# Substitutions at the interface between a minibinder and a NucA/NucB domain protein

The surface covered by the binder was largely helical and rich in arginine, with a tryptophan and several threonines and glycines among the charged side chains. It belonged to a NucA/NucB deoxyribonuclease domain-containing protein from Actinomycetes, and the sequence used may represent a single domain. The 81-residue minibinder met this surface with helix 2, helix 3 and the loop joining them.

Target sequence: MPVHTIDRARFPDVASNFDNAIANGNSPIVNRLTGRANIRSNRNAAQAGLPRPDSLGTDVNGGLLSWEEYPFASTAQGGAGATTRLINRTQNTTHGRDSLWPFLRDNGVNNGDPYYVR

Starting binder sequence: MSIEELELRIRIAEAELKFIEKAREFLKQGPKFTKEQVAELKKLMEEIDKLYDELEEKFDIELIDDEIEFIIDAVFHVPVV

The predicted pose of the binder on its target:
Amino acid sequence: MPVHTIDRARFPDVASNFDNAIANGNSPIVNRLTGRANIRSNRNAAQAGLPRPDSLGTDVNGGLLSWEEYPFASTAQGGAGATTRLINRTQNTTHGRDSLWPFLRDNGVNNGDPYYVR
Amino acid sequence: MSIEELELRIRIAEAELKFIEKAREFLKQGPKFTKEQVAELKKLMEEIDKLYDELEEKFDIELIDDEIEFIIDAVFHVPVV
């Protein structure tokens, strides 16, 4: 089973939300979910009832905010019940674009395939 | 980048612009959307989704664009009549 290691130096708030999610009983084992509509449905369910980030201002450096989720919206375990944290938007997107998706691609993790997060 | 990938990325931008322009048109008509207007916006969002999925399938690229997702989310939070 491929292992995705969250680089805590680059993605400290993603890592912190993951740690909180594990402490809350979420599994470090997840299954990839593909399809933009599926991922949006998970994001909407996970964020149901949360204020939109644009109504909450910026981070301390003036950066835009977004909701980080664990399990990730791009997993079958994502959606309702995911642990959320309001984090810097660039950190959130950079983790997905530069770390998570290259990992999934390079390890042949297809739709429905399991992987481990740490 | 291949010409095929570039052309697909341009089609994505065009679909996103259609969504934005339609949402703006509907906001000029009133502060709330009708159910019919929401249905039309959902169809435009589905066209965007298909193109992103095509990019992933053909080129093994997941394009992440938080700005358009933020706009889509904001549009679907406009109250409905």

All structures and effects on binding were computational predictions, and none was measured. A script chose the substitutions, all in the binder, and each design was compared with its parent, the best design up to that point.

## The binder helices and the target arginines

E67D, in helix 3, left predicted affinity about the same. The original glutamate formed a salt bridge with target R89, and the aspartate kept it despite being one methylene shorter. This pairing appeared to tolerate either length of acid, perhaps because the flexible arginine could adjust. The starting design remained the parent.

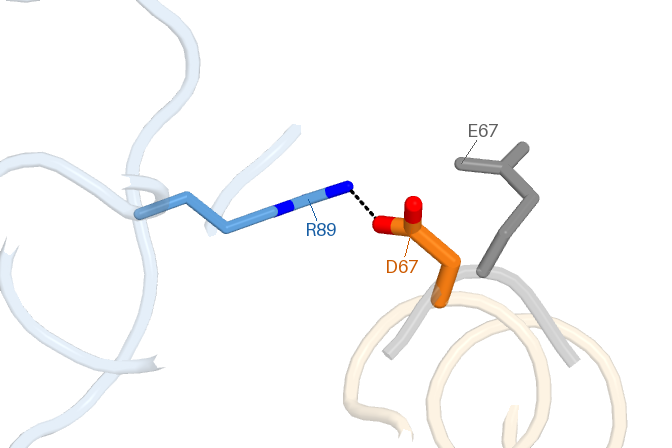
E67D beside target R89, with the old side chain in gray, the new one in orange and the target residue in blue. Only one of the repeated predictions is pictured each time, with dashes for its possible hydrogen bonds; a bond that most other predictions lack is treated as absent in the text.

D49A, in helix 2, was predicted to weaken binding and was not kept. In the parent, D49 lay against target R36 and formed salt bridges with both R36 and R40. Alanine has no carboxylate to offer these arginines, a plausible reason for the loss. The variant could not be placed reliably on the target, so its own contacts were unknown.

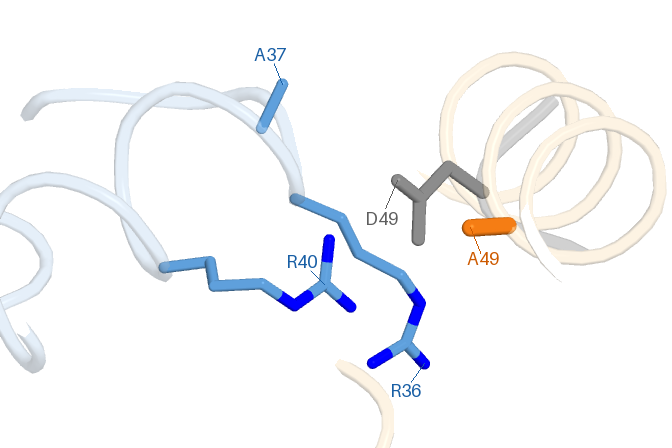
D49A with target residues R36, A37 and R40.

D49E ranked lower than the parent. Glutamate preserved the charge with which aspartate had engaged target R36 and R40, yet the modelled binding arrangement was too uncertain to interpret. Negative charge alone therefore seemed insufficient here, possibly because the extra methylene carried the carboxylate out of position. Aspartate was retained.

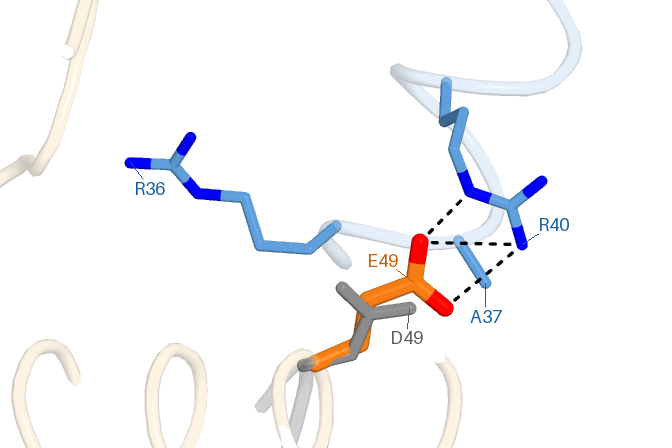
D49E shown alongside target R36, A37 and R40.

M45R, one turn earlier in helix 2, produced no clear change in predicted binding. Methionine rested against target R40, and the new arginine did likewise while bringing a positive charge close to it. The aliphatic part of arginine may have stood in for methionine, and the expected repulsion did not show in the ranking. The parent kept M45.

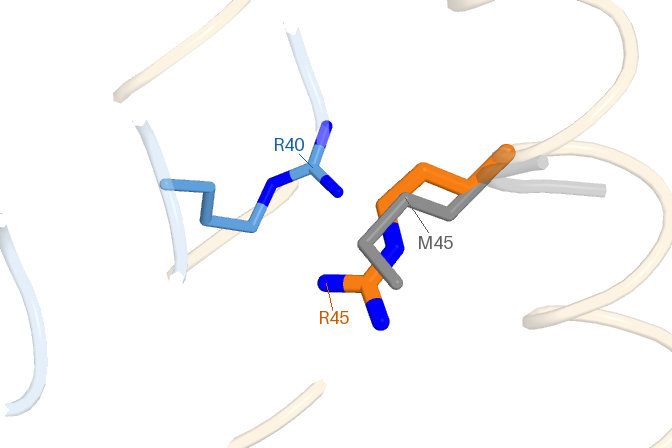
M45R next to target R40.

D49N gave a poorer predicted binder and was set aside. Asparagine is close to aspartate in size and can form hydrogen bonds, but its neutral amide cannot reproduce the salt bridges to target R36 and R40. No dependable complex was obtained. Taken with the alanine and glutamate designs, this suggested that the position needed both a negative charge and a short reach.

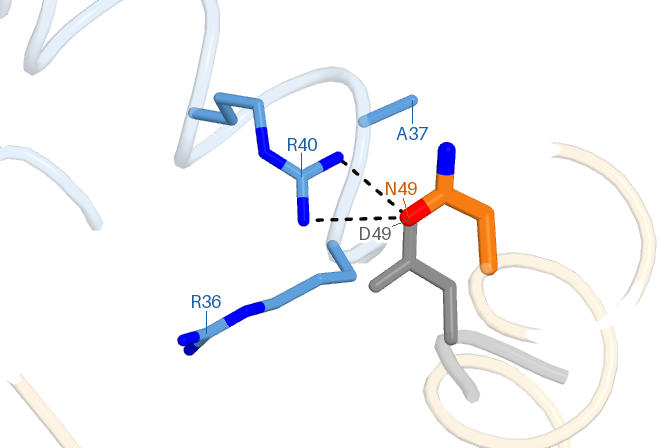
D49N with R36, A37 and R40 of the target.

F70I, in helix 3, increased predicted affinity. Phenylalanine had packed against target D54, whereas isoleucine only grazed target R52 and R89. Removing a bulky aromatic ring from beside an acidic residue may have let the helix settle more favorably, although such light contacts did not explain the gain by themselves. The F70I design became the parent.

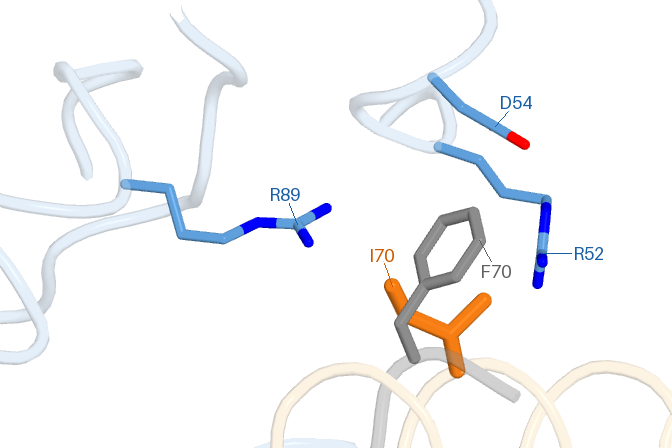
F70I among target residues R52, D54 and R89.

## The connecting loop and the end of helix 2

L63E, in the loop, decreased predicted affinity and was not carried forward. Both residues made a backbone hydrogen bond to target R36, and the differences lay elsewhere. Binder E56 gained contact with target T34, while binder E62 gained packing against target I39 and a backbone hydrogen bond to target W101. Meanwhile, binder D49 lost its salt bridge to target R36, and binder E56 and I64 lost contact with target W101 and G96, respectively. Leucine may thus have helped to position its neighbors.

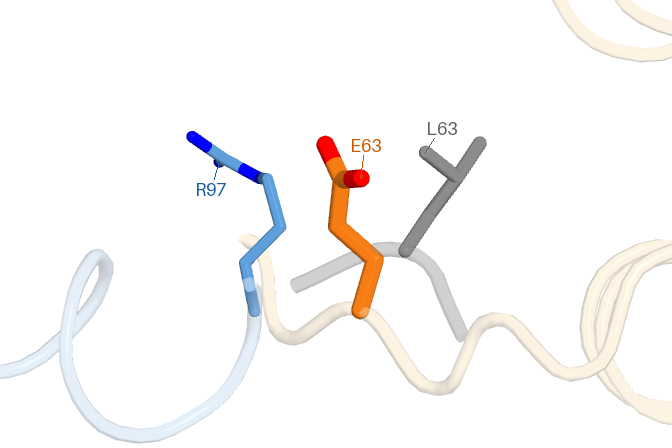
L63E shown with target R97.

E62L, at the adjacent loop position, was predicted to strengthen binding. Glutamate and leucine both lay against target W101, but leucine offered the indole ring a more hydrophobic partner. Relative to the parent, binder I64 traded contact with target G96 for R97, binder D66 gained a hydrogen bond to target T93, and binder H77 gained packing against target R52. Either the local chemistry or these wider adjustments could have contributed. The parent now carried E62L/F70I.

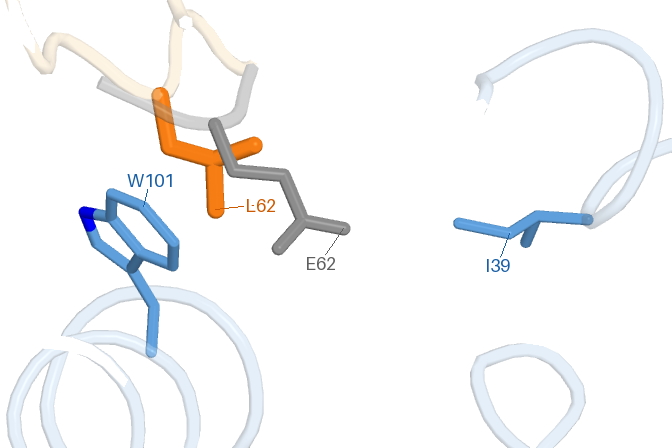
E62L beside target I39 and W101.

E56L/L62E, which changed helix 2 and restored the original loop glutamate, ranked higher than the parent. Binder E56 had formed a salt bridge with target R32 and touched target W101, whereas L56 packed against target T34 and W101. The restored E62 stayed against W101 and took over the salt bridge to R32. Elsewhere, binder H77 gained a hydrogen bond to target R52, and binder D60 lost contact with target R105.

The leucine and the acid had in effect changed places, which apparently improved packing while leaving target R32 paired. The new parent, E56L/F70I, differed from the earlier F70I design only at position 56, supporting a benefit from leucine there. The separate effect of restoring E62 alongside L56 was not tested.

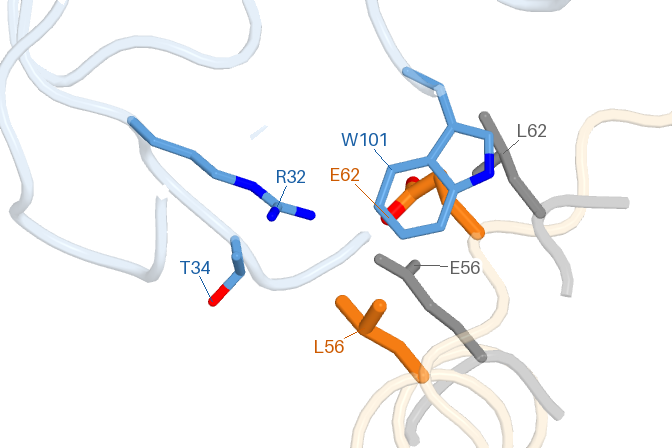
E56L/L62E with target residues R32, T34 and W101.

## The middle of helix 2 and the approach to helix 3

D49T caused a large predicted loss and was discarded. The parent's aspartate packed against target R36 and paired with the charges of R36 and R40, while the threonine variant had no trustworthy placement on the target. Threonine lacks the carboxylate, and its branched side chain is also less suited to a helix. Both properties may have contributed.

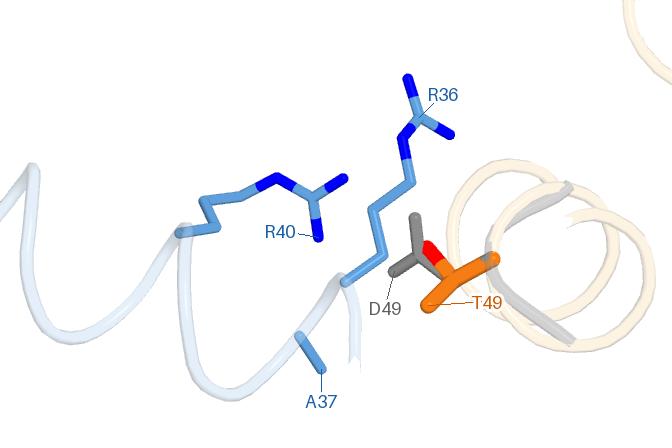
D49T superimposed on the parent's pose, with target R36, A37 and R40.

I48V, at the neighboring position in helix 2, ranked about level with the parent. Isoleucine made only glancing contact with target R36, and the same was true of valine. Shortening this hydrophobic side chain by one carbon seemed to matter little, consistent with a place at the margin of the interface. I48 was retained.

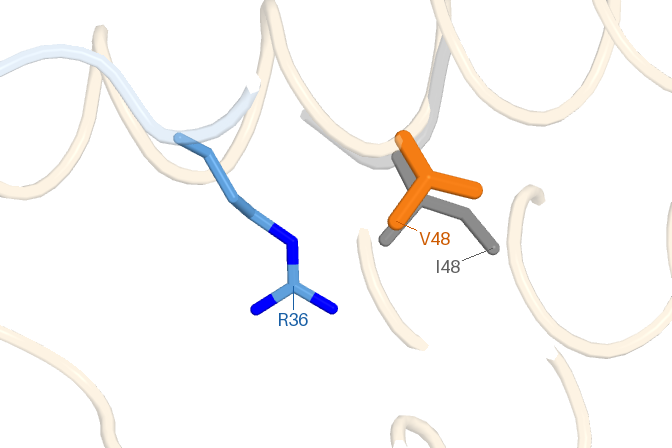
I48V near target R36.

I64E, in the loop just before helix 3, gave a better predicted binder. Isoleucine had rested against target R97, and glutamate lay against target G96 instead, without forming a salt bridge of its own. In helix 3, binder E69 gained packing against target R36 and a salt bridge to target R43, while binder D66 lost its salt bridge to target R89. The benefit may have come from closer engagement of E69, or from adding negative charge near a basic surface. The parent became E56L/I64E/F70I.

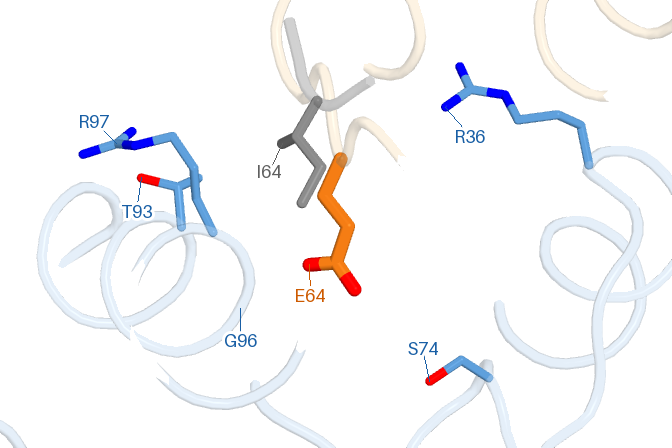
I64E with target residues R36, S74, T93, G96 and R97.

## The target-facing sides of helices 2 and 3

D73S, in helix 3, lowered predicted affinity. Aspartate formed a salt bridge with R52, in a loop of the target, whereas the smaller, neutral serine scarcely reached that residue. Loss of the charge pair was the simplest explanation, suggesting that a hydroxyl could not replace a carboxylate here. The parent kept D73.

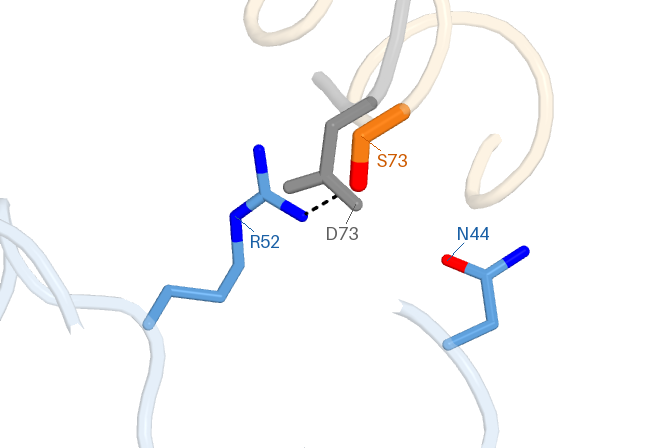
D73S alongside target N44 and R52.

L56W, in helix 2, ranked far below the parent and was not adopted. Leucine fitted against target T34 and W101. Tryptophan kept the contact with T34 but lay against target R32 instead of W101. The rigid indole was probably too large for the space that leucine occupied, so the added hydrophobic surface did not translate into better packing against the target's tryptophan.

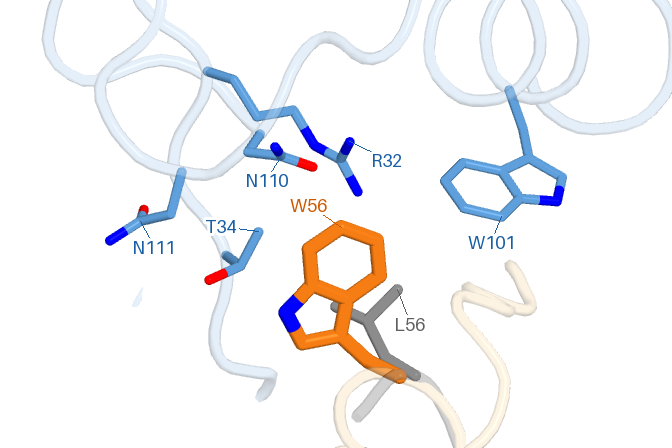
L56W with target residues R32, T34, W101, N110 and N111.

D49R was predicted to weaken binding greatly. In this parent, aspartate lay against target R36 and formed a salt bridge with target R40. A long, positive side chain at that site would be expected to crowd and repel both arginines, although the variant's placement was too uncertain to show this. The result again fitted a need for a short acid, and D49 stayed.

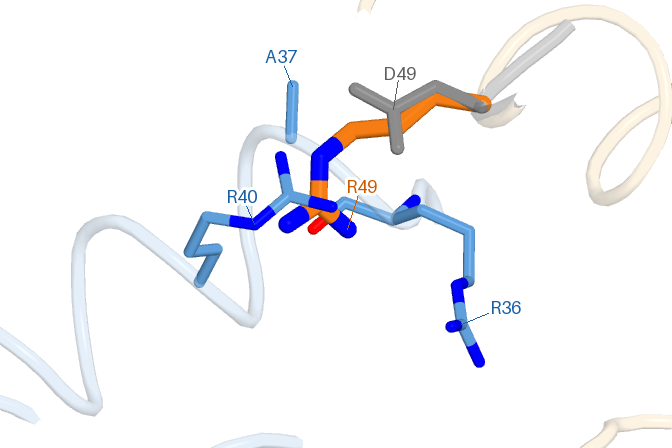
D49R superimposed on the parent's pose, with target R36, A37 and R40.

D65N/D66Q, around the start of helix 3, resulted in a predicted loss and was not kept. Binder D65 had brushed target R36, while N65 made no consistent contact. Binder Q66 preserved the packing of D66 against target T93, and added contact with target R89 and a hydrogen bond to target S66. Binder H77 no longer packed against target R52. Removing negative charge near the basic surface may have outweighed the new contacts, but the effect could not be assigned to either substitution alone.

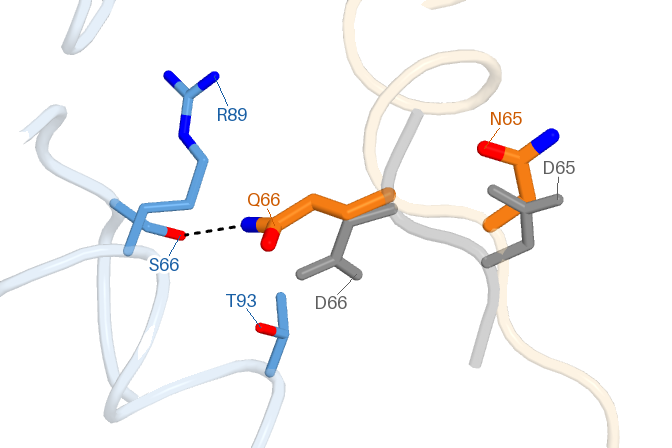
D65N/D66Q with target residues S66, R89 and T93.

E69G, in helix 3, sharply decreased predicted affinity. Glutamate had packed against target R36 and formed salt bridges with target R36, R40 and R43, whereas glycine maintained no contact with the target. Packing between binder H77 and target R52 was also lost. The substitution removed a shared partner of the arginine cluster and may also have loosened the helix, since glycine makes a backbone more flexible. E69 was retained.

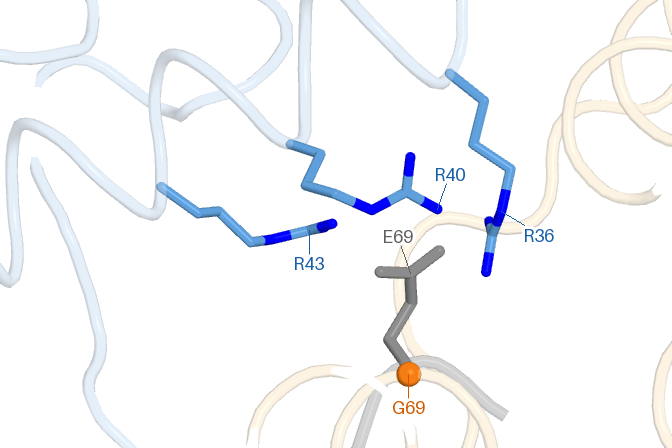
E69G with target R36, R40 and R43.

## The interface as a whole

The best design was E56L/I64E/F70I. It ranked far higher than the starting design, and its interface was predicted with confidence.

Final binder sequence: MSIEELELRIRIAEAELKFIEKAREFLKQGPKFTKEQVAELKKLMEEIDKLYDELLEKFDIELEDDEIEIIIDAVFHVPVV

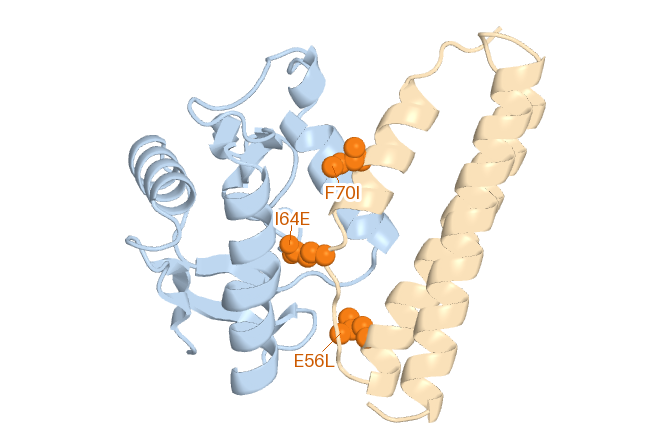
The final complex, with the target in pale blue, the binder in pale orange and the side chains that differ from the start as orange spheres.

The predictions favored a binder that presented well-placed acids to the target's arginines. Binder D49 and E69 appeared to carry the center of the interface, at the cluster of target R36, R40 and R43. Position 49 favored aspartate over every replacement tried, including glutamate and asparagine. Binder Y52, D53 and the backbone of L63 also contacted target R36, while binder D73 and H77 engaged target R52 further along helix 3.

Near target T34 and W101, the preferred arrangement was leucine at binder position 56, with binder E62 pairing with target R32. Glutamate was favored over isoleucine at binder position 64, and isoleucine over phenylalanine at position 70, although the reasons were less evident. Binder positions 45, 48 and 67 each tolerated the one substitution tried.

The predictions argued against replacing D49, removing the acid at position 69 or 73, neutralizing positions 65 and 66 together, or enlarging position 56 to tryptophan. They did not favor negative charge everywhere, since leucine ranked above glutamate at position 63.